Client: A lone tryptophan sits in the site I'm looking at on RapZ, the RNase adapter from Neisseria.

The target is: MKIVLISGLSGSGKSVALKLLEDLGYYCVDNLPIKLLPDLVAYHAESSEVTQLGISIDIRSRIDIKEAQTQIQALREQGHEVEILFLEAEEGVLVRRFSETRRSHPLSGQTLTLLESLQQEKTWLFPLREAAYCIDTSKMNAQQLHHTVQQWLKHERQGLLVILESFVFKYGVPSNVDFLF

My starting minibinder is: EIILNVHIFLFSTSKKTVKRVKRILEAVLDFVKESGEKVKVYLNINGRNKEQRRVGRELKKKFDERLEEIQ

Here is the predicted structure of the unmutated complex.
Amino acid sequence: MKIVLISGLSGSGKSVALKLLEDLGYYCVDNLPIKLLPDLVAYHAESSEVTQLGISIDIRSRIDIKEAQTQIQALREQGHEVEILFLEAEEGVLVRRFSETRRSHPLSGQTLTLLESLQQEKTWLFPLREAAYCIDTSKMNAQQLHHTVQQWLKHERQGLLVILESFVFKYGVPSNVDFLF
Amino acid sequence: EIILNVHIFLFSTSKKTVKRVKRILEAVLDFVKESGEKVKVYLNINGRNKEQRRVGRELKKKFDERLEEIQ
């Protein structure tokens, strides 16, 4: 079974990537606690109707993030193809995206600022990031992110993949891109 | 102004793969040198393991240094 784990900082574009997987026919589960990953895989492996899983892991799955590498290795030893995509962006970019969309960070509340919440999220997700392919979305719009993830998904994982995009600014600033989706 | 986004995924750190990356980066630098317009290059080199990420960082560092010399 092919399993794509999507993680990343809030506001980095995880929803774009998960939606792309869904559009490509992946069975998608949003915000799965990592402890449940083996059970979900076993359930769908028995049915044989599901061959591709798209699973988002976010800050609310923080229980057992430290065990993520162990569970991923066990799934690979069982013969599953497991890949991790971690989306990130510069703090200033993330702050601006939250401001423009007026969405709340999952960790934000009366006691944490947005910046403090992003910093805690980075620290907590670090073990998962170390096992992942990382995409910095700071300079991407949603269309560019979609294209980059799509090409990454299609590649046979041999040697090298190069994605090159160009565009010309006539007015300085490109059209709006909503990565918070 | 021209924006060039270059995303490279390393699935190997073999000498052949590294040599191919270097050739691509030289072609990008040549494009910047020959362009009549200002070009901003955003280079991301990704890898899954520590060795791939280390090699990617070294390649990006050298590229960024060369890019500054041109601009």

Consultant: That is target Trp152, which binder Phe9 rests against. The binder's first strand pairs with the target strand around Ile163, and binder Phe11 nestles beside target Tyr133 and His155. Below, residues numbered up to 71 are the binder's, and higher ones the target's. All structures and outcomes are computed predictions, with no binding measured.

Client: Val6Tyr changes a strand residue lying against Leu164, and Ser12Tyr a loop residue backbone-bonded to Gly159. Is this candidate predicted to bind better?

Consultant: No, far worse, with no reliable placement on the target. Either tyrosine may crowd the paired backbones. The starting design remains our template, the best so far.

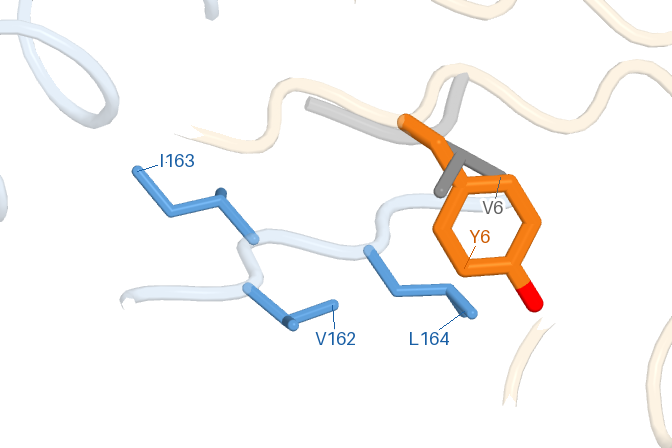
Val6Tyr is overlaid on the template's pose near Val162 and Leu164, with the old side chain gray, the new orange and the target blue. Only one of the repeated predictions is pictured each time, with dashes for its possible hydrogen bonds; the description keeps to bonds found in a majority of the models.

Client: Leu4Ile alters a strand contact with Leu164 and Ser166, and Lys22Arg a helix position without steady contact. Better, worse or the same?

Consultant: Predicted better, so both enter the template. Ile4 only grazes Leu164 through Phe167. Its branching may favor the strand, though neither swap is isolated.

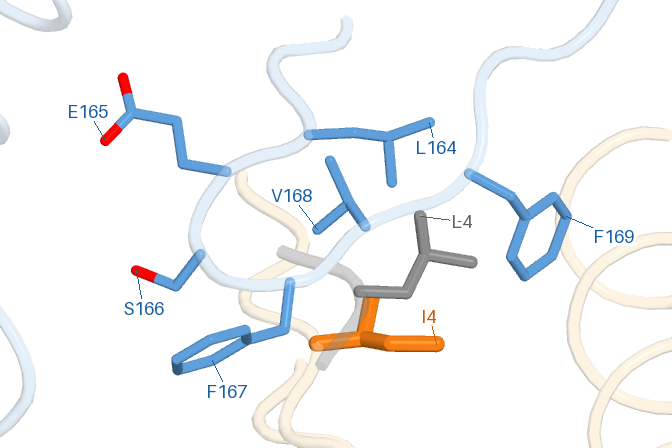
Leu4Ile is shown beside target Leu164 through Phe169.

Client: Strand residue Leu10 brushes Tyr133 and Leu160; loop residue Arg48 lies on Tyr133 and salt-bridges Glu83. Does Leu10Gln with Arg48Met outperform the template?

Consultant: No, it is predicted to underperform badly, without a dependable pose. A polar residue at 10 might destabilize the fold.

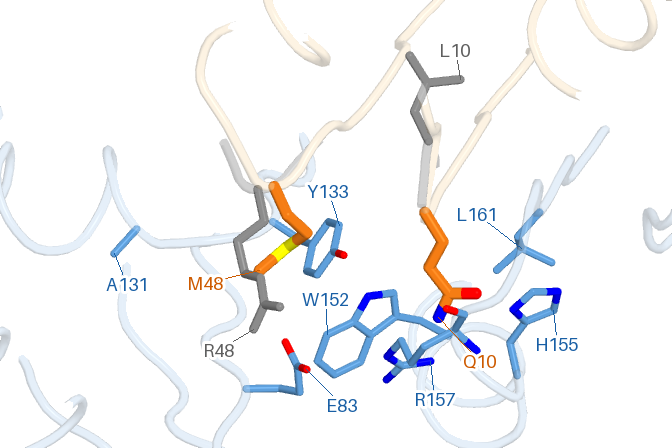
Leu10Gln and Arg48Met are overlaid on the template's pose near Glu83 and Tyr133.

Client: His7 touches Met140, Ser12 bonds to Gly159, and second-strand Asn46 bonds to Cys134's backbone. Are His7Asn, Ser12Asp and Asn46Ser together predicted to bind better?

Consultant: No, comparably, so the template stays. Asn7 loses Met140, Asp12 adds a hydrogen bond to Gly159, and Ser46 keeps the Cys134 bond. Gain and loss may cancel.

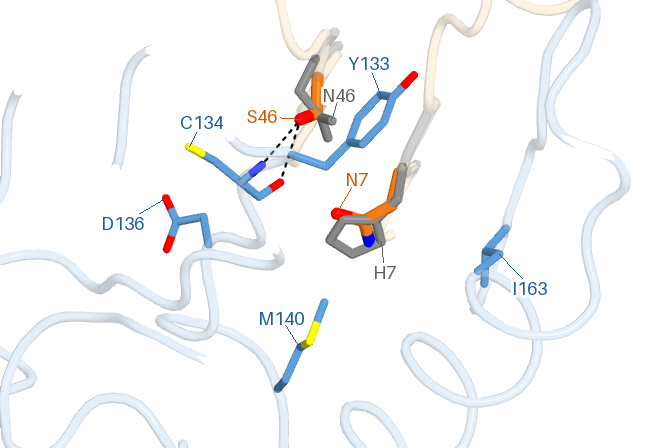
His7Asn and Asn46Ser appear with Cys134 and Met140.

Client: Asn5Lys replaces a side chain bonded to Lys139's backbone, and His7Met the ring against Met140. Better, worse or the same?

Consultant: About the same, as modelled. Lys5 meets Phe167 and Met7 meets Thr148, while Phe9 loses Thr148. Strand pairing survives, which may explain the tolerance.

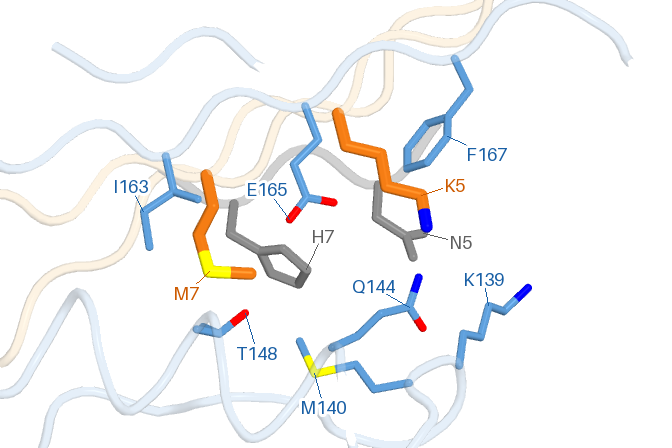
Asn5Lys and His7Met appear with Lys139, Thr148 and Phe167.

Client: On the strands, Ile2 skims Phe167 and Asn44 skims Asp136. Does Ile2Phe with Asn44Lys outperform the template?

Consultant: No, its prediction is far worse, with no trustworthy pose. Such faint original contacts don't explain that.

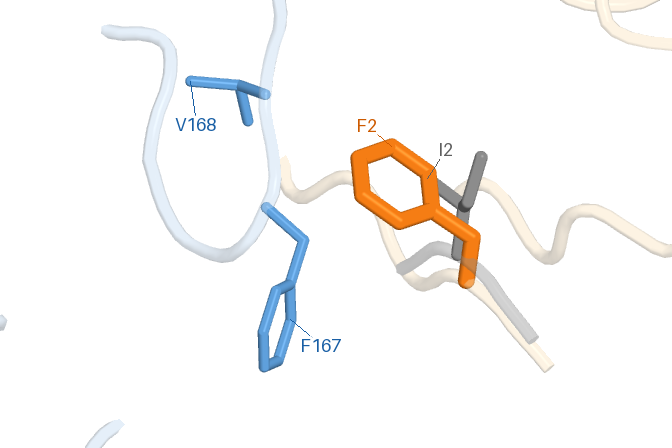
Ile2Phe is overlaid on the template's pose beside Phe167 and Val168.

Client: Ile4 grazes the target strand, Phe11 fits among Tyr133, His155 and Arg157 through Leu161, and helix residue Phe31 brushes Tyr171. Are Ile4Leu, Phe11Tyr and Phe31Leu predicted to improve binding?

Consultant: No, predicted worse. Tyr11 loses Leu161, Leu4 no longer reaches Leu164, and Leu31 has no steady contact. The added hydroxyl may suit the niche poorly, but three swaps share the result.

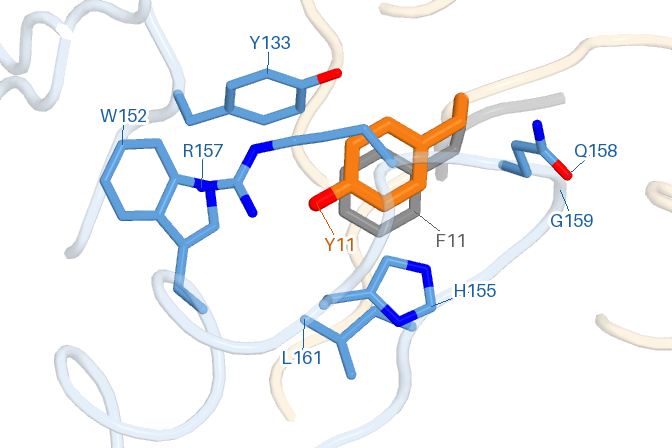
Phe11Tyr is shown among Tyr133, His155 and Leu161.

Client: Now Phe11Tyr, in that same niche, comes with Ile3Leu, where isoleucine lightly touches Glu165 through Phe167. Better, worse or the same?

Consultant: Far worse in the prediction, and the pose is uncertain. Tyrosine is again suspect, though leucine could also weaken the strand.

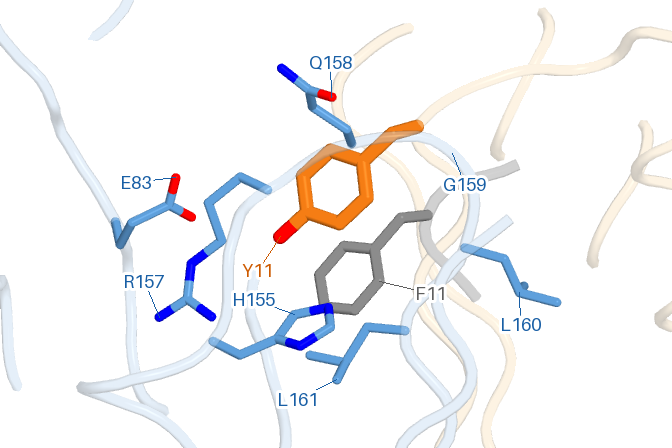
Phe11Tyr appears with His155, Arg157 and Gly159.

Client: Ile2 skims Phe167, Phe11 fills its niche, and helix residue Val28 has no steady contact. Do Ile2Tyr, Phe11Tyr and Val28Thr outperform the template?

Consultant: No, they are predicted to underperform. Tyr2 gains Val168, but Tyr11 loses Leu161 and Phe9 loses Thr148. Three setbacks sharing Tyr11 suggest its hydroxyl is unwelcome, without isolating it.

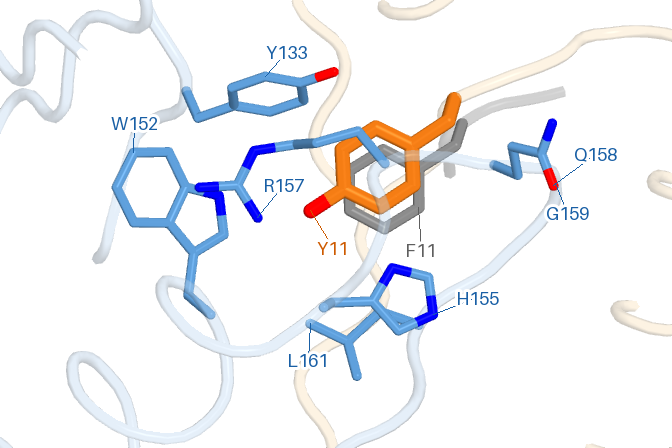
Phe11Tyr is drawn with Tyr133, Trp152 and Leu161.

Client: In the first helix, Lys16 has no steady contact and Arg20 grazes Leu160; Arg48 bridges to Glu83 near Arg76. Are Lys16Gln, Arg20Lys and Arg48Gln predicted to bind better?

Consultant: No, comparably. Lys20 settles against Leu160, and Gln48 keeps Tyr133. The salt bridge seems dispensable, perhaps because repulsion from Arg76 disappears with it.

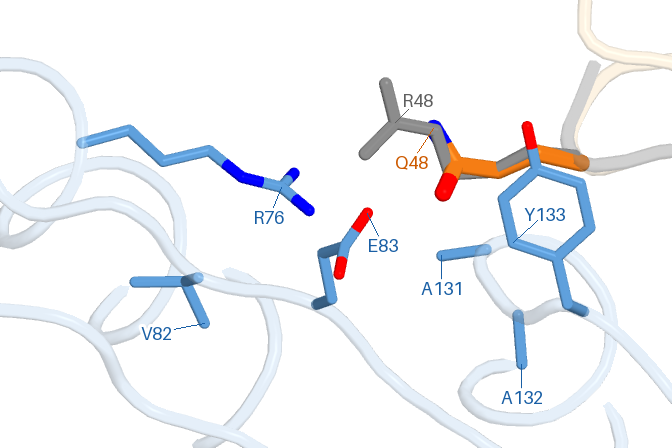
Arg48Gln appears with Arg76, Glu83 and Tyr133.

Client: Phe9 contacts Tyr133, Ile135, Thr148, Trp152 and Leu161; helix residue Ala27 has no steady partner; Arg48 meets Glu83 and Tyr133. With Phe9Leu, Ala27Gly and Arg48Leu, is binding better, worse or the same?

Consultant: Predicted far worse, with no convincing placement. Leucine probably underfills Phe9's largely hydrophobic pocket, though glycine may also loosen the helix.

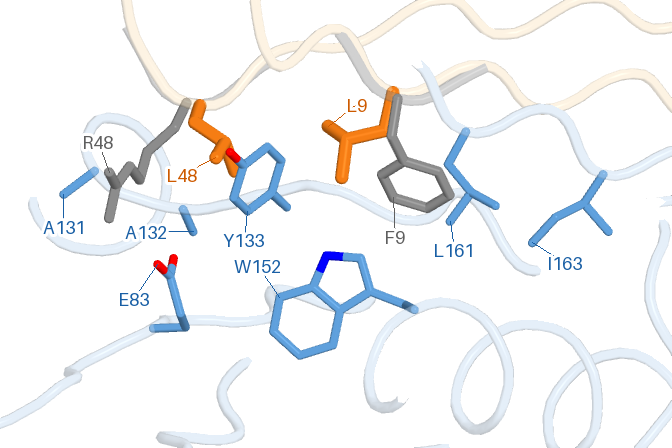
Phe9Leu and Arg48Leu are overlaid on the template's pose near Tyr133 and Trp152.

Client: Phe11His changes the ring beside His155, and Arg20Leu a light contact with Leu160. Does this outperform the template?

Consultant: No, it is expected to fall far behind, and its pose is unreliable. Like tyrosine, histidine may be too polar here.

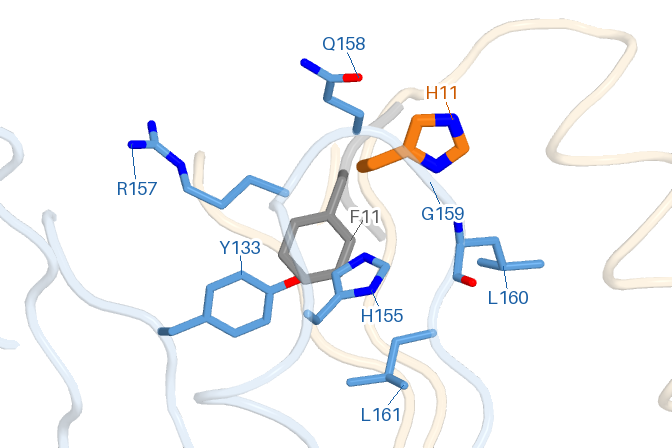
Phe11His is shown among Tyr133, His155 and Arg157.

Client: Asn5 bonds to Lys139's backbone, and second-strand Tyr42 leans on that lysine. Is Asn5Ala with Tyr42Arg predicted to bind better?

Consultant: No, far worse. Ala5 keeps its strand pairing and touches Phe167, while Arg42 still meets Lys139. Lys5 also lacked the Lys139 bond without an overall penalty, so neighboring positive charges seem the likelier problem.

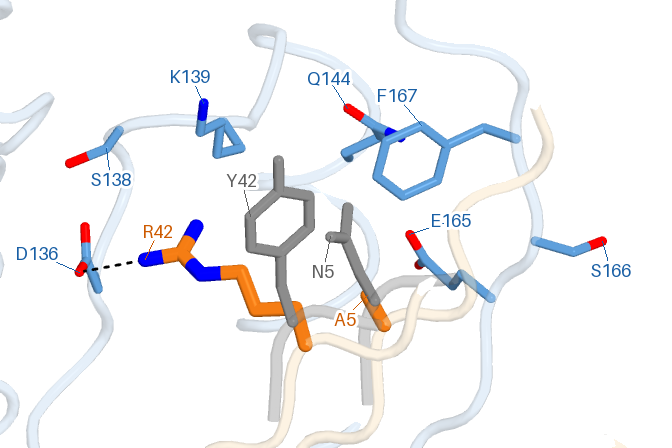
Asn5Ala and Tyr42Arg appear with Lys139, Glu165 and Phe167.

Client: Ile3Leu and Arg20Gln replace light contacts around Phe167 and Leu160, respectively. Better, worse or the same?

Consultant: Computed to be worse. Leu3 gains a backbone bond to Phe167 and contact with Phe169, and Gln20 still grazes Leu160. Phe11 loses Leu161, but the contacts offer no clear explanation.

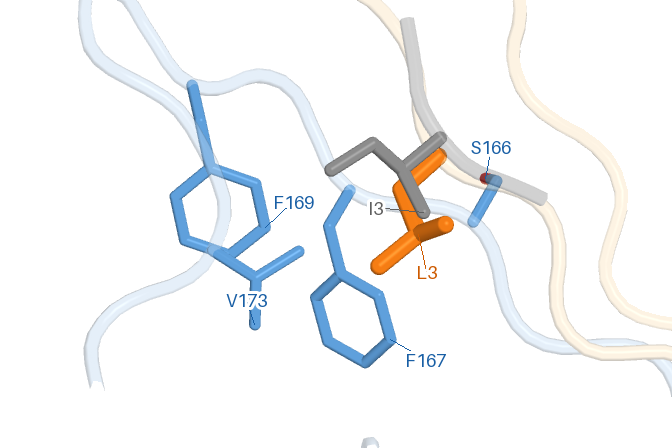
Ile3Leu is drawn beside Phe167 and Phe169.

Client: Ser12 bonds to Gly159, helix residue Val21 rests on Leu160, and Asn46 bonds to Cys134. Do Ser12Asp, Val21Ala and Asn46Ser outperform the template?

Consultant: Yes, in the prediction, and all three carry forward. Asp12 adds a bond to Gly159's backbone, Ala21 only brushes Leu160, and Ser46 retains its bond. A smaller residue at 21 may let the helix settle, but the earlier Asp12 and Ser46 candidate also differed at 7, so credit is uncertain.

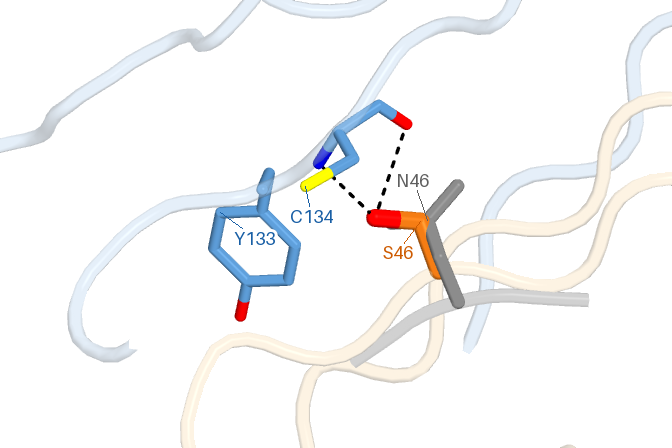
Asn46Ser is shown beside Tyr133 and Cys134.

Client: Ile24 sits against Val162, and second-helix Arg53 holds Glu130 through packing, a salt bridge and a bond to its backbone. Is Ile24Leu with Arg53Lys predicted to bind better?

Consultant: No, comparably, so neither is kept. Leu24 preserves the Val162 contact. Lys53 still touches Glu130 but bonds to Ala132's backbone instead, plausibly an even trade.

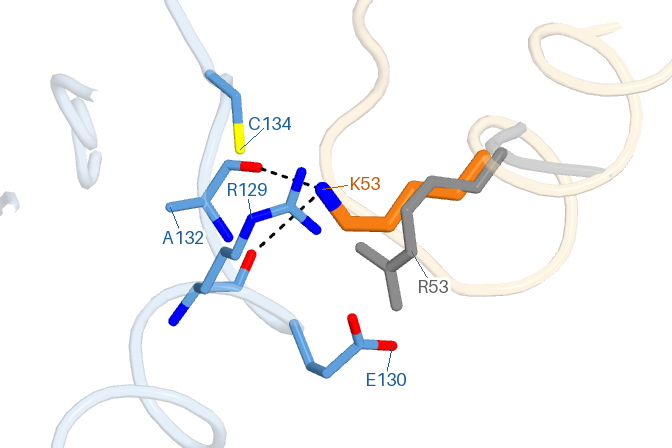
Arg53Lys appears with Glu130 and Ala132.

Client: His7 now touches Ile135 and bonds to Cys134's backbone, while Arg53 holds Glu130. With His7Asn and Arg53Lys, is binding better, worse or the same?

Consultant: Predicted better, and both are kept. Asn7 retains only its backbone pairing with Ile163; Lys53 touches Glu130 and bonds to Ala132, close to positive Arg129. These contacts don't explain the gain, and each swap previously appeared in a neutral candidate, so context probably matters.

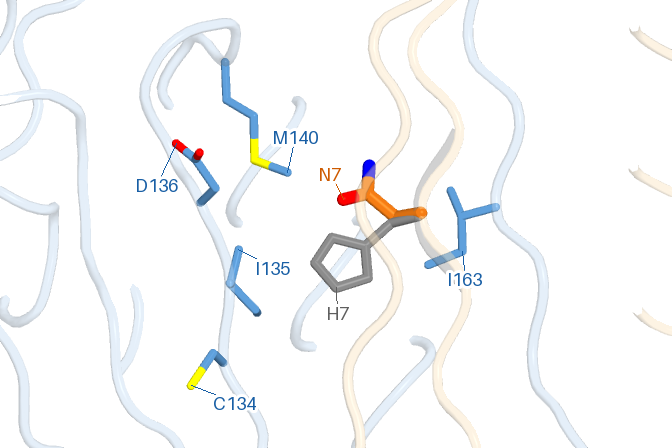
His7Asn is drawn with Cys134, Ile135 and Ile163.

Client: Which design is best overall?

Consultant: The one carrying Leu4Ile, His7Asn, Ser12Asp, Val21Ala, Lys22Arg, Asn46Ser and Arg53Lys. It is predicted to bind far better than the start, with a confidently modelled interface.

Its sequence is: EIIINVNIFLFDTSKKTVKRARRILEAVLDFVKESGEKVKVYLNISGRNKEQKRVGRELKKKFDERLEEIQ

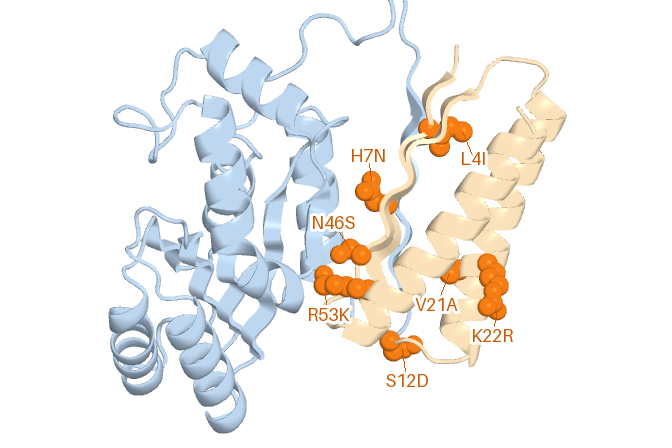
The final complex shows the target in pale blue and the binder in pale orange, with side chains changed from the start as orange spheres.

Client: What does this target want from a binder?

Consultant: The predictions favor a strand whose backbone at 3, 5, 7 and 9 pairs with target Phe167, Glu165, Ile163 and Leu161. They favor Phe9 against Trp152 and Phe11 beside Tyr133 and His155, with isoleucines at 3 and 4 and aliphatic side chains at 6, 8 and 24 covering Leu164 and Val162. Around that core, polar Asp12, Ser46 and Lys53 bond to the target's backbone, while salt bridges from 48 and 53 look optional.

The warnings are inferred from combined swaps: avoid polar rings at 11, a smaller side chain at 9, leucine at 3, glutamine at 10, bulky aromatics at 2, 6 or 12, and positive charge at 42 or 44.